The starting design was a helical minibinder of 74 residues, set against a carrier domain-containing protein from Actinomycetes.

Target sequence: MLHSTGMTDQLMASPRSERRTVLEEIVVAEFKTALLMPDDEELPLEDSFFELGMTSLLLTMVKQRLEERLGRGISSTALFNQPTVERLTDHLASDVLADVFEAN

Starting design: SEPIRRLSRAVDFAKYKLPDSVIKTIRKALVNFGRGNREEAQKYIDELKRSESVEVRAFGVLIEELLREIEAEN

Structure prediction before any mutation:
């Protein structure tokens, strides 16, 4: 069952032009946690995160944590077919959170 | 699922409760495992399992078990 969460409320409170950046920051934070990256290290957004050390188990963990934060289901197939943070963020914005990105 | 929730809790614990030097060792194990460098990954896991800290040793055993689960699924 899908719900709106404080995170989706935060996105809707942001100007529409900034929502993609806010979402990207959320996604980046979850990947950095899964990879135990230092906070000040830059995560390459256009490289395959499998090349950065992600495994299927770690990616499944990221999926579940993002689902909890966003209150939305994320397709496992879509996640594995979007193997960069940039592509995953685009998918989340255009599909999973389309209503949030259209709201004023 | 239960293994994923255990992994999630373990990663959070490491980030917020373990010293930076231990976190770096854990990251090296995970990154090497994910890149297929299993011998190198095991080296870092063994380093954790030799720690003077009971907590760090227990974490090393936990991560080893979780990584074995990943390997068995593939």
């Amino acid at each position: 069952m899908l719900h709106s969460t404080g995170m989706t409320d935060q996105l809707m409170a942001s100007p529409r032009s900034e929502r993609r950046t806010v979402l990207e920051e959320i996604v980046v934070a979850e990947f950095k946690t899964a990879l135990l990256m230092p906070d000040d290290e830059e995560l390459p957004l256009e490289d395959s995160f499998f090349e950065l050390g992600m495994t299927s188990l770690l990616l499944t963990m990221v999926k579940q944590r993002l689902e909890e934060r966003l209150g939305r289901g994320i397709s496992s197939t879509a996640l594995f077919n979007q193997p960069t943070v940039e592509r995953l963020t685009d998918h989340l914005a255009s599909d999973v959170l389309a209503d949030v990105f259209e709201a004023n | 699922s239960e293994p994923i929730r255990r992994l999630s809790r373990a990663v959070d614990f490491a980030k917020y409760k373990l010293p930076d030097s231990v976190i770096k060792t854990i990251r090296k194990a995970l990154v090497n495992f994910g890149r297929g460098n299993r011998e190198e990954a095991q080296k870092y896991i063994d380093e954790l399992k030799r720690s003077e800290s009971v907590e760090v040793r227990a974490f090393g055993v936990l991560i080893e078990e979780l990584l074995r689960e990943i390997e068995a699924e593939n």

All structures and binding outcomes described here were predicted by computation, and none was measured.

The binder met the target mainly through its first two helices. On helix 1, I4, L7, S8 and V11 gathered around the target's M61, with I4 and L7 also reaching the target's L57. Binder S8 and D12 both engaged the target's R65, and binder K15 paired with the target's D39. On helix 2, I23, I26 and R27 surrounded the target's L36, an exposed loop residue, and R27 also formed a salt bridge with the target's E41. Farther along, binder F33, R35 and I70 met the target's T55, E51 backbone and L57, respectively.

The first swap in the binder was K15L, replacing the helix 1 lysine that formed a salt bridge with the target's D39. Predicted affinity was higher, and this became the best design so far. The leucine lay against the target's T33 and L36, suggesting that covering this largely nonpolar patch was worth more than the charge pair alone.

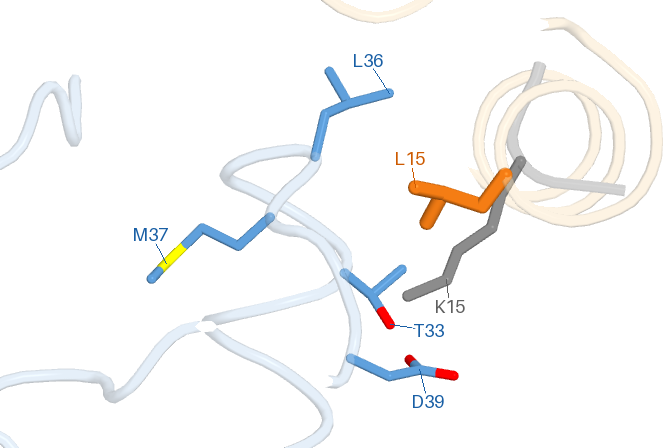
K15L, with the old side chain in gray, the new one in orange, and target residues T33, L36, M37 and D39 in blue. Here and below, any dashes link polar atoms that lie close in one sampled model; only those that persist from model to model count as bonds in the text.

L15K+I63A took the leucine away from the target's T33 and L36 and shortened a helix 4 residue that had no lasting contact with the target. The modelled interaction got weaker, and neither swap was kept. K15 regained its salt bridge to the target's D39 and hydrogen bonded to the backbone of the target's M37. The lost nonpolar contact may have mattered, but either swap could have contributed.

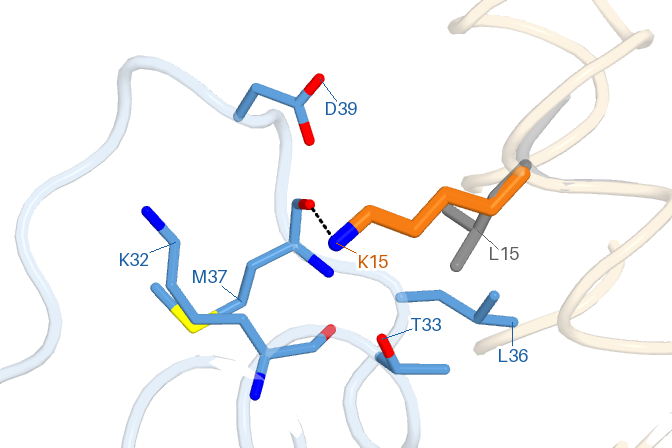
L15K beside target residues K32, T33, L36, M37 and D39.

S8Q+R27G altered both main helices. S8 had touched the target's M61 and hydrogen bonded to its R65, while R27 had rested on the target's L36 and bonded to its L35 backbone. The result was a large predicted loss. The binder could no longer be placed reliably, so no new contacts could be read. Glutamine might have crowded position 8, and glycine removed the whole arginine side chain.

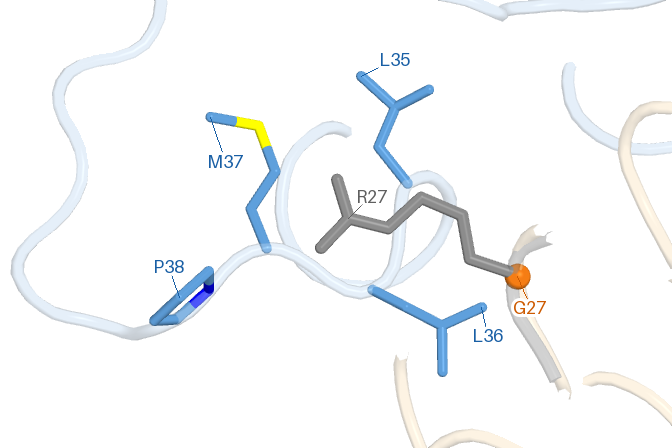
R27G laid onto the earlier design's pose, near target residues L35, L36, M37 and P38.

I63A was then made alone, at the helix 4 position away from the interface. It was computed to be unfavorable. Alanine made no steady target contact either, so the contacts did not explain the result. One possibility was that the larger isoleucine helped support the binder's own helices.

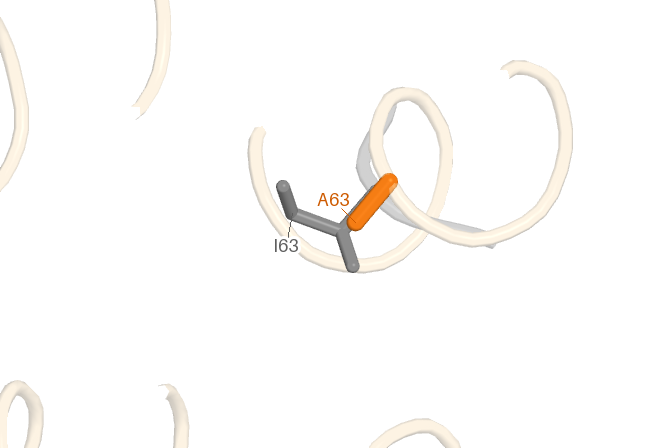
I63A, with no target residue near enough to draw.

S8T added a methyl group to the helix 1 serine that sat against the target's M61 and bonded to its R65. This design was predicted to bind far more weakly and had no dependable bound arrangement. Threonine keeps the hydroxyl but branches close to the backbone, so the likely reading was that this position had very little spare room.

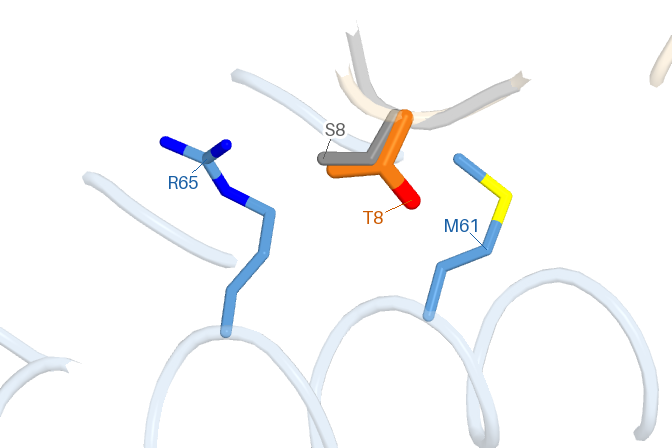
S8T next to the target's M61 and R65.

In S1Y+V11L+L15V, the original S1 had only grazed the target's Q64. V11 had fitted among the target's T33, L36 and M61, and L15 had shared the contact with T33 and L36. Predicted affinity was much lower, and the binder's placement became uncertain. Enlarging position 11 while shrinking position 15 may have spoiled the fit even though both stayed hydrophobic, although a role for the tyrosine could not be excluded.

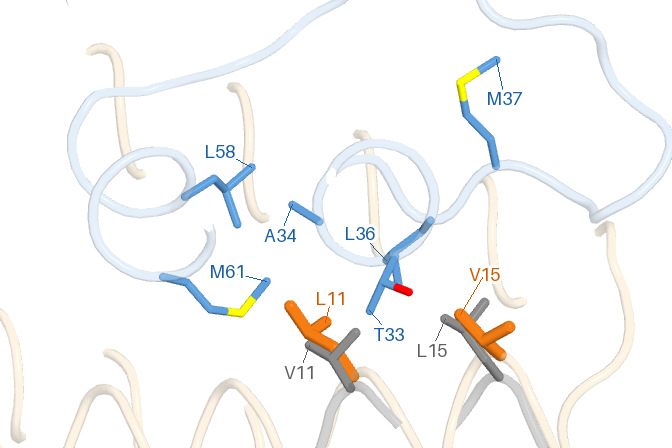
V11L and L15V among target residues T33, A34, L36, M37, L58 and M61.

I4S+R5S put two serines near the start of helix 1, where I4 had covered the target's T60, M61 and Q64 and R5 had brushed that same Q64. The modelled interaction got much weaker, with no trustworthy pose. Serine is too small and polar to cover a surface as isoleucine does, which made position 4 the more plausible cause, but the swaps were not separated.

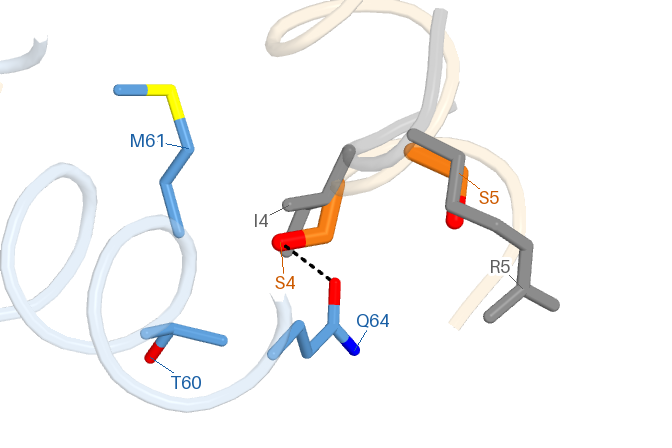
I4S and R5S facing the target's T60, M61 and Q64.

P19D changed a proline in the loop between binder helices 1 and 2 that made no regular contact with the target. Predicted affinity was essentially unchanged, and the swap was not carried forward. The aspartate also stayed clear of the target. Elsewhere, binder L7 gained contact with the target's M61 and binder I4 lost contact with the target's Q64, shifts that may have offset each other.

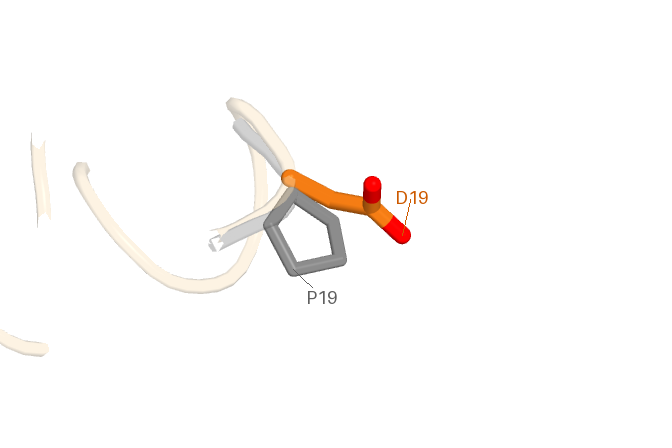
P19D, with no target residue within drawing distance.

L15F+R27E+L30P replaced the leucine beside the target's T33 and L36, the arginine at the target's L35 and L36, and a helix 2 leucine that touched the target's L58. The combination was computed to be strongly unfavorable, and no clear complex emerged. Proline tends to break a helix, glutamate cannot donate a hydrogen bond to a backbone carbonyl as arginine does, and phenylalanine needs extra room. Any of these could have contributed.

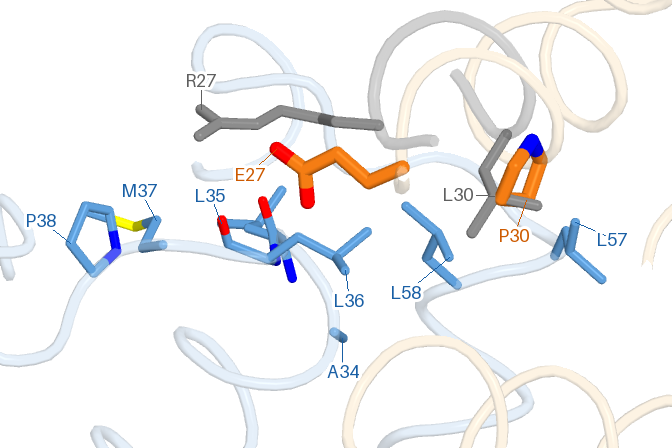
R27E and L30P laid onto the earlier design's pose, with target residues including L35, L36, L57 and L58.

The next design was L7Y+R27I+G34T. L7 had leaned on the target's L57, R27 had held the target's L35 and L36, and G34 on helix 2 had been just within reach of the target's T55 and L57. A large predicted loss followed, leaving the pose unresolved. Added bulk at positions 7 and 34 may have crowded the target's L57, while isoleucine could not supply the arginine's hydrogen bond.

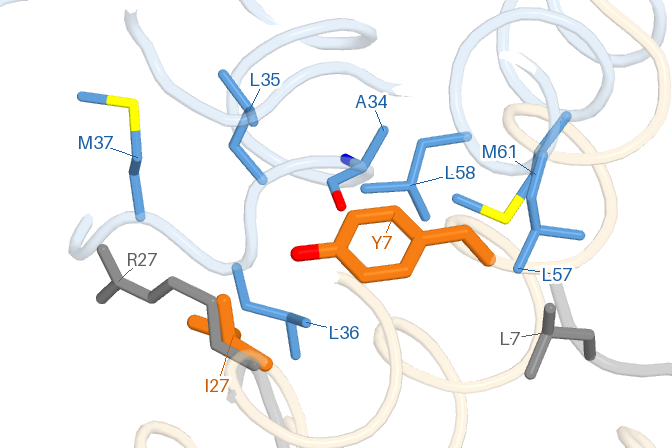
R27I and L7Y overlaid on the earlier design's pose, near target residues including L35, L36, L57 and M61.

S8L+R27M+G34H exchanged the serine bonded to the target's R65, the arginine bonded to the target's L35 backbone, and the glycine skimming the target's T55 and L57. The design was predicted to bind much more weakly and found no settled position. Neither leucine nor methionine could reproduce those hydrogen bonds, and leucine and histidine both brought bulk where there had been little. The share due to each was unknown.

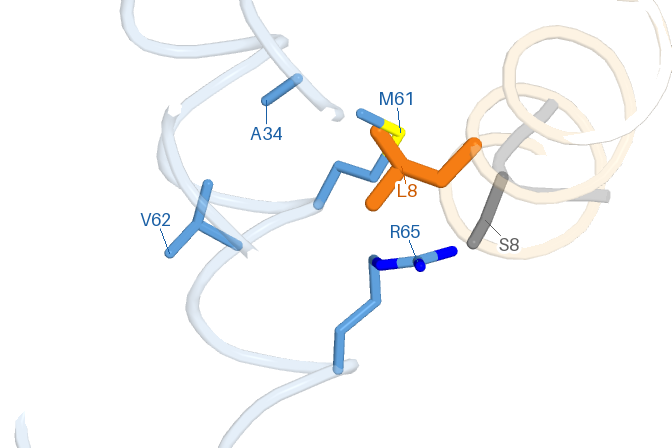
S8L laid onto the earlier design's pose, beside target residues A34, M61, V62 and R65.

I4W+S8E changed two residues a helical turn apart, I4 at the target's T60, M61 and Q64, and S8 at the target's M61 and R65. Predicted affinity was far lower. Glutamate might in principle have paired with the target's R65, but no reliable pose formed. Both new side chains were larger, and crowding around the target's M61 was a reasonable guess.

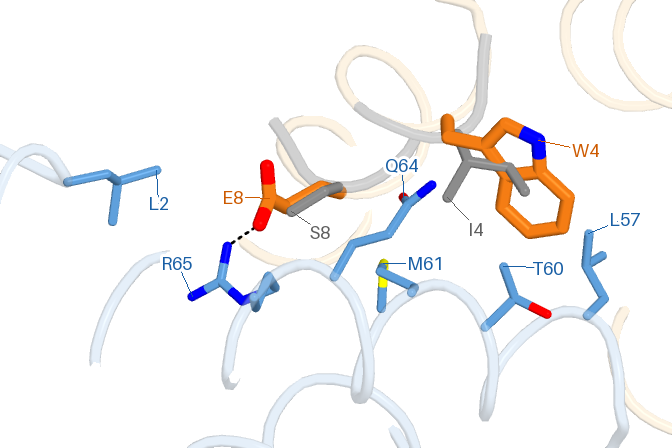
I4W and S8E with target residues including L57, T60, M61, Q64 and R65.

L15K+I23K placed lysines at two hydrophobic positions, L15 against the target's T33 and L36 and I23 on helix 2 against that same L36. The modelled interaction got stronger, making this the best design so far. K15 bridged to the target's D39 while touching its T33, and K23 kept the contact with the target's L36, probably through its hydrocarbon stem. Binder S1 gained a backbone hydrogen bond to the target's Q64, binder L7 reached the target's M61, and binder R27 came off the target's L36.

With position 15 back to lysine, this design differed from the start only by I23K, which pointed to that swap as the source of the predicted gain. A positive charge may have suited a target loop with the acidic D39 and E41 nearby, although K23 showed no salt bridge.

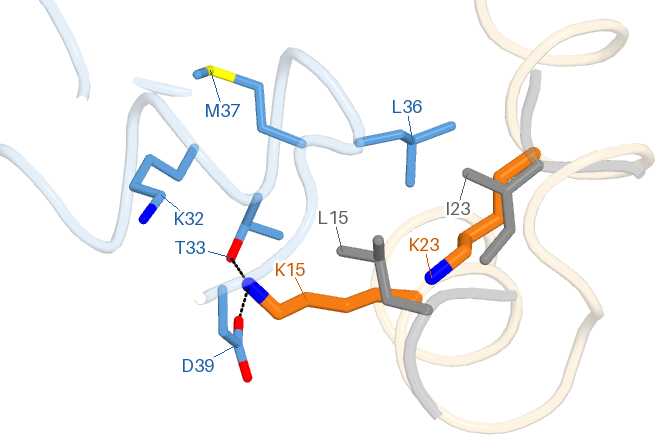
L15K and I23K around target residues K32, T33, L36, M37 and D39.

On this background came I4Q+R27M. I4 still covered the target's T60, M61 and Q64, and R27 now lay against the target's L35 and bonded to the backbones of its L35 and L52. The pair was computed to be highly unfavorable, and the binding mode became unclear. It made a nonpolar contact polar and a hydrogen bond donor nonpolar, and either mismatch could have been responsible.

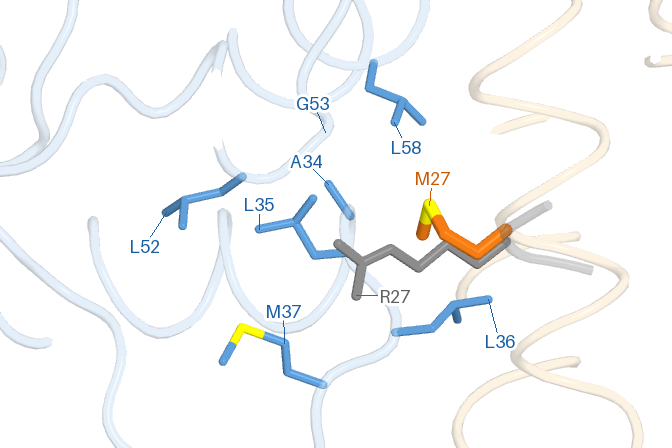
R27M near target residues including L35, L36, L52 and G53.

R27G+G34V removed the side chain that reached the target's L35 and L52 backbones and added one where glycine had lightly met the target's T55 and L57. The predicted loss was large, with no credible placement of the binder. Helix 2 had probably lost an anchor, and the valine may also have pushed it away from the target.

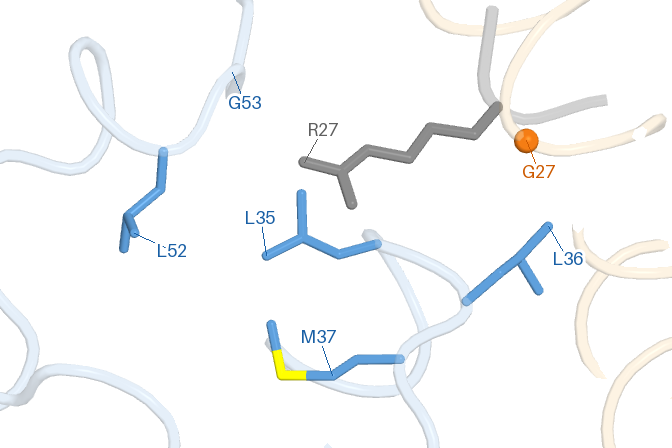
R27G with target residues L35, L36, M37, L52 and G53.

R27G+G34A+V61E took the same arginine from the target's L35 and L52, put just a methyl group near the target's T55 and L57, and charged a helix 4 position that had no steady target contact. Predicted affinity was again much lower, and the pose was undefined. The missing arginine was a natural suspect, but position 27 had never been changed alone.

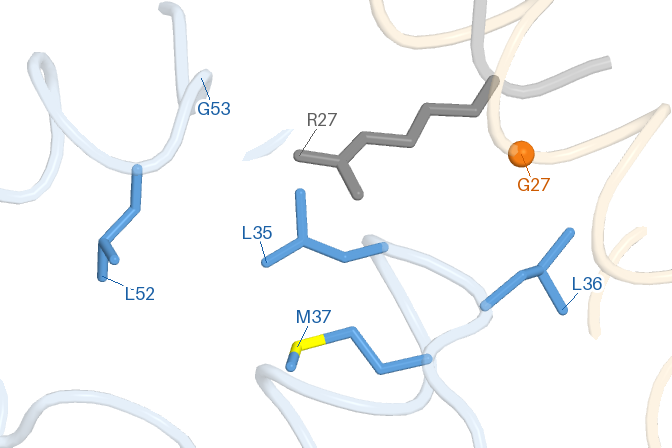
R27G shown against the target's L35, L36, M37, L52 and G53.

In D12T+K15T+V31A, D12 had formed a salt bridge with the target's R65, and K15 had paired with the target's D39 and touched its T33. V31 on helix 2 had made only glancing contact with the target's G53, T55 and L58. The modelled interaction got far weaker, and no convincing complex formed. Short, neutral threonines could keep neither salt bridge and favor helices less, a likely cost that could not be separated from that of V31A.

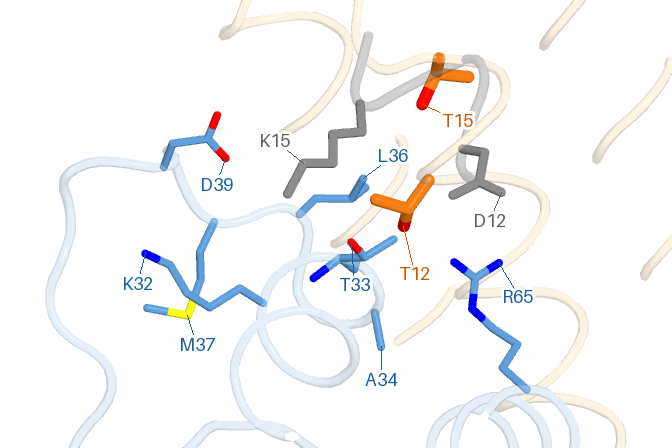
K15T and D12T laid onto the earlier design's pose, with target residues including T33, L36, D39 and R65.

V54E+I63A changed two helix 4 residues, neither in sustained contact with the target. The design was predicted to bind more weakly and was set aside. E54 and A63 stayed off the target too, so the interface offered no explanation, though the result resembled that of I63A alone.

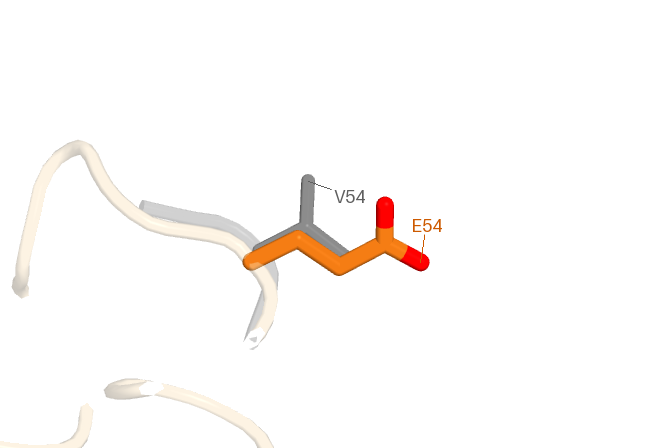
V54E with the old binder laid onto the new pose and no target residue close enough to show.

Y16R+V54E+I63A combined those swaps with a change to a helix 1 tyrosine that likewise had no lasting target contact. It gave a predicted gain and became the best design so far. None of the new side chains held the target steadily, but binder K15 gained contact with the target's L36, while binder S1 lost its bond to the target's Q64. Only Y16R distinguished this design from the previous one, so it accounted for the improvement in this setting. The contacts left the reason open, though the arginine may have influenced its neighbor K15 or added useful positive charge.

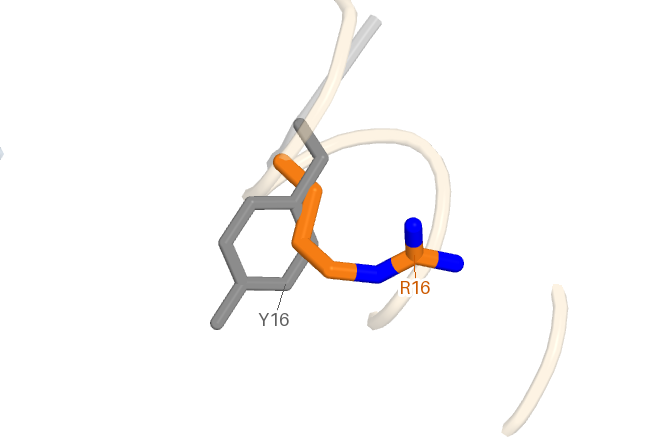
Y16R, with no target residue close enough to appear.

That design was the best overall. It differed from the start by Y16R+I23K+V54E+I63A, had a confidently modelled interface, and was predicted to bind far more tightly than the starting design.

Final design: SEPIRRLSRAVDFAKRKLPDSVKKTIRKALVNFGRGNREEAQKYIDELKRSESEEVRAFGVLAEELLREIEAEN

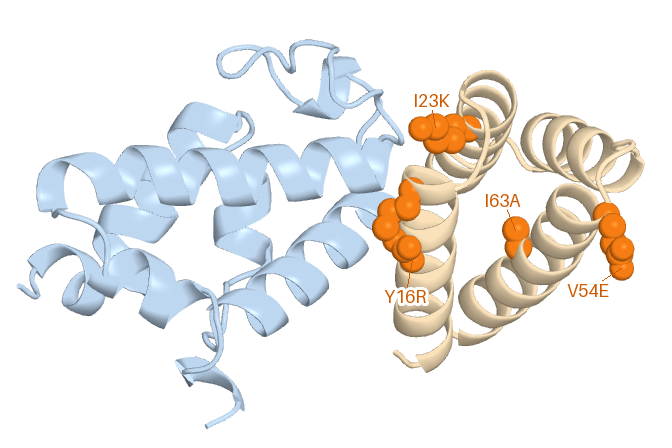
The whole final complex, with the target in pale blue, the binder in pale orange, and side chains that differ from the start as orange spheres.

Overall, the predictions favored a binder that covered two hydrophobic areas of the target with closely fitting side chains. Binder I4, L7, L30, F33 and I70 lined the target helix running from L57 to Q64, binder I26 met the target's L36, and binder V11 spanned the target's T33, L36 and M61. Polar contacts bordered these areas: a small serine at position 8 and an aspartate at 12 for the target's R65, and an arginine at 27 for the target's backbone at L52. Near the target's L36, lysines at 15 and 23 offered nonpolar stems, with K15 also reaching the target's D39, and leucine served at 15 as well. Arginine was favored at 16 without direct contact.

The predictions argued most clearly against enlarging binder S8, where even threonine brought a large predicted loss. I63A was also unfavorable alone, and neither it nor V54E was shown to help. On the less direct evidence of combined swaps, the predictions favored keeping I4, R27 and the helix 1 salt bridges, and avoiding extra bulk at positions 7, 11 and 34 or a proline within helix 2.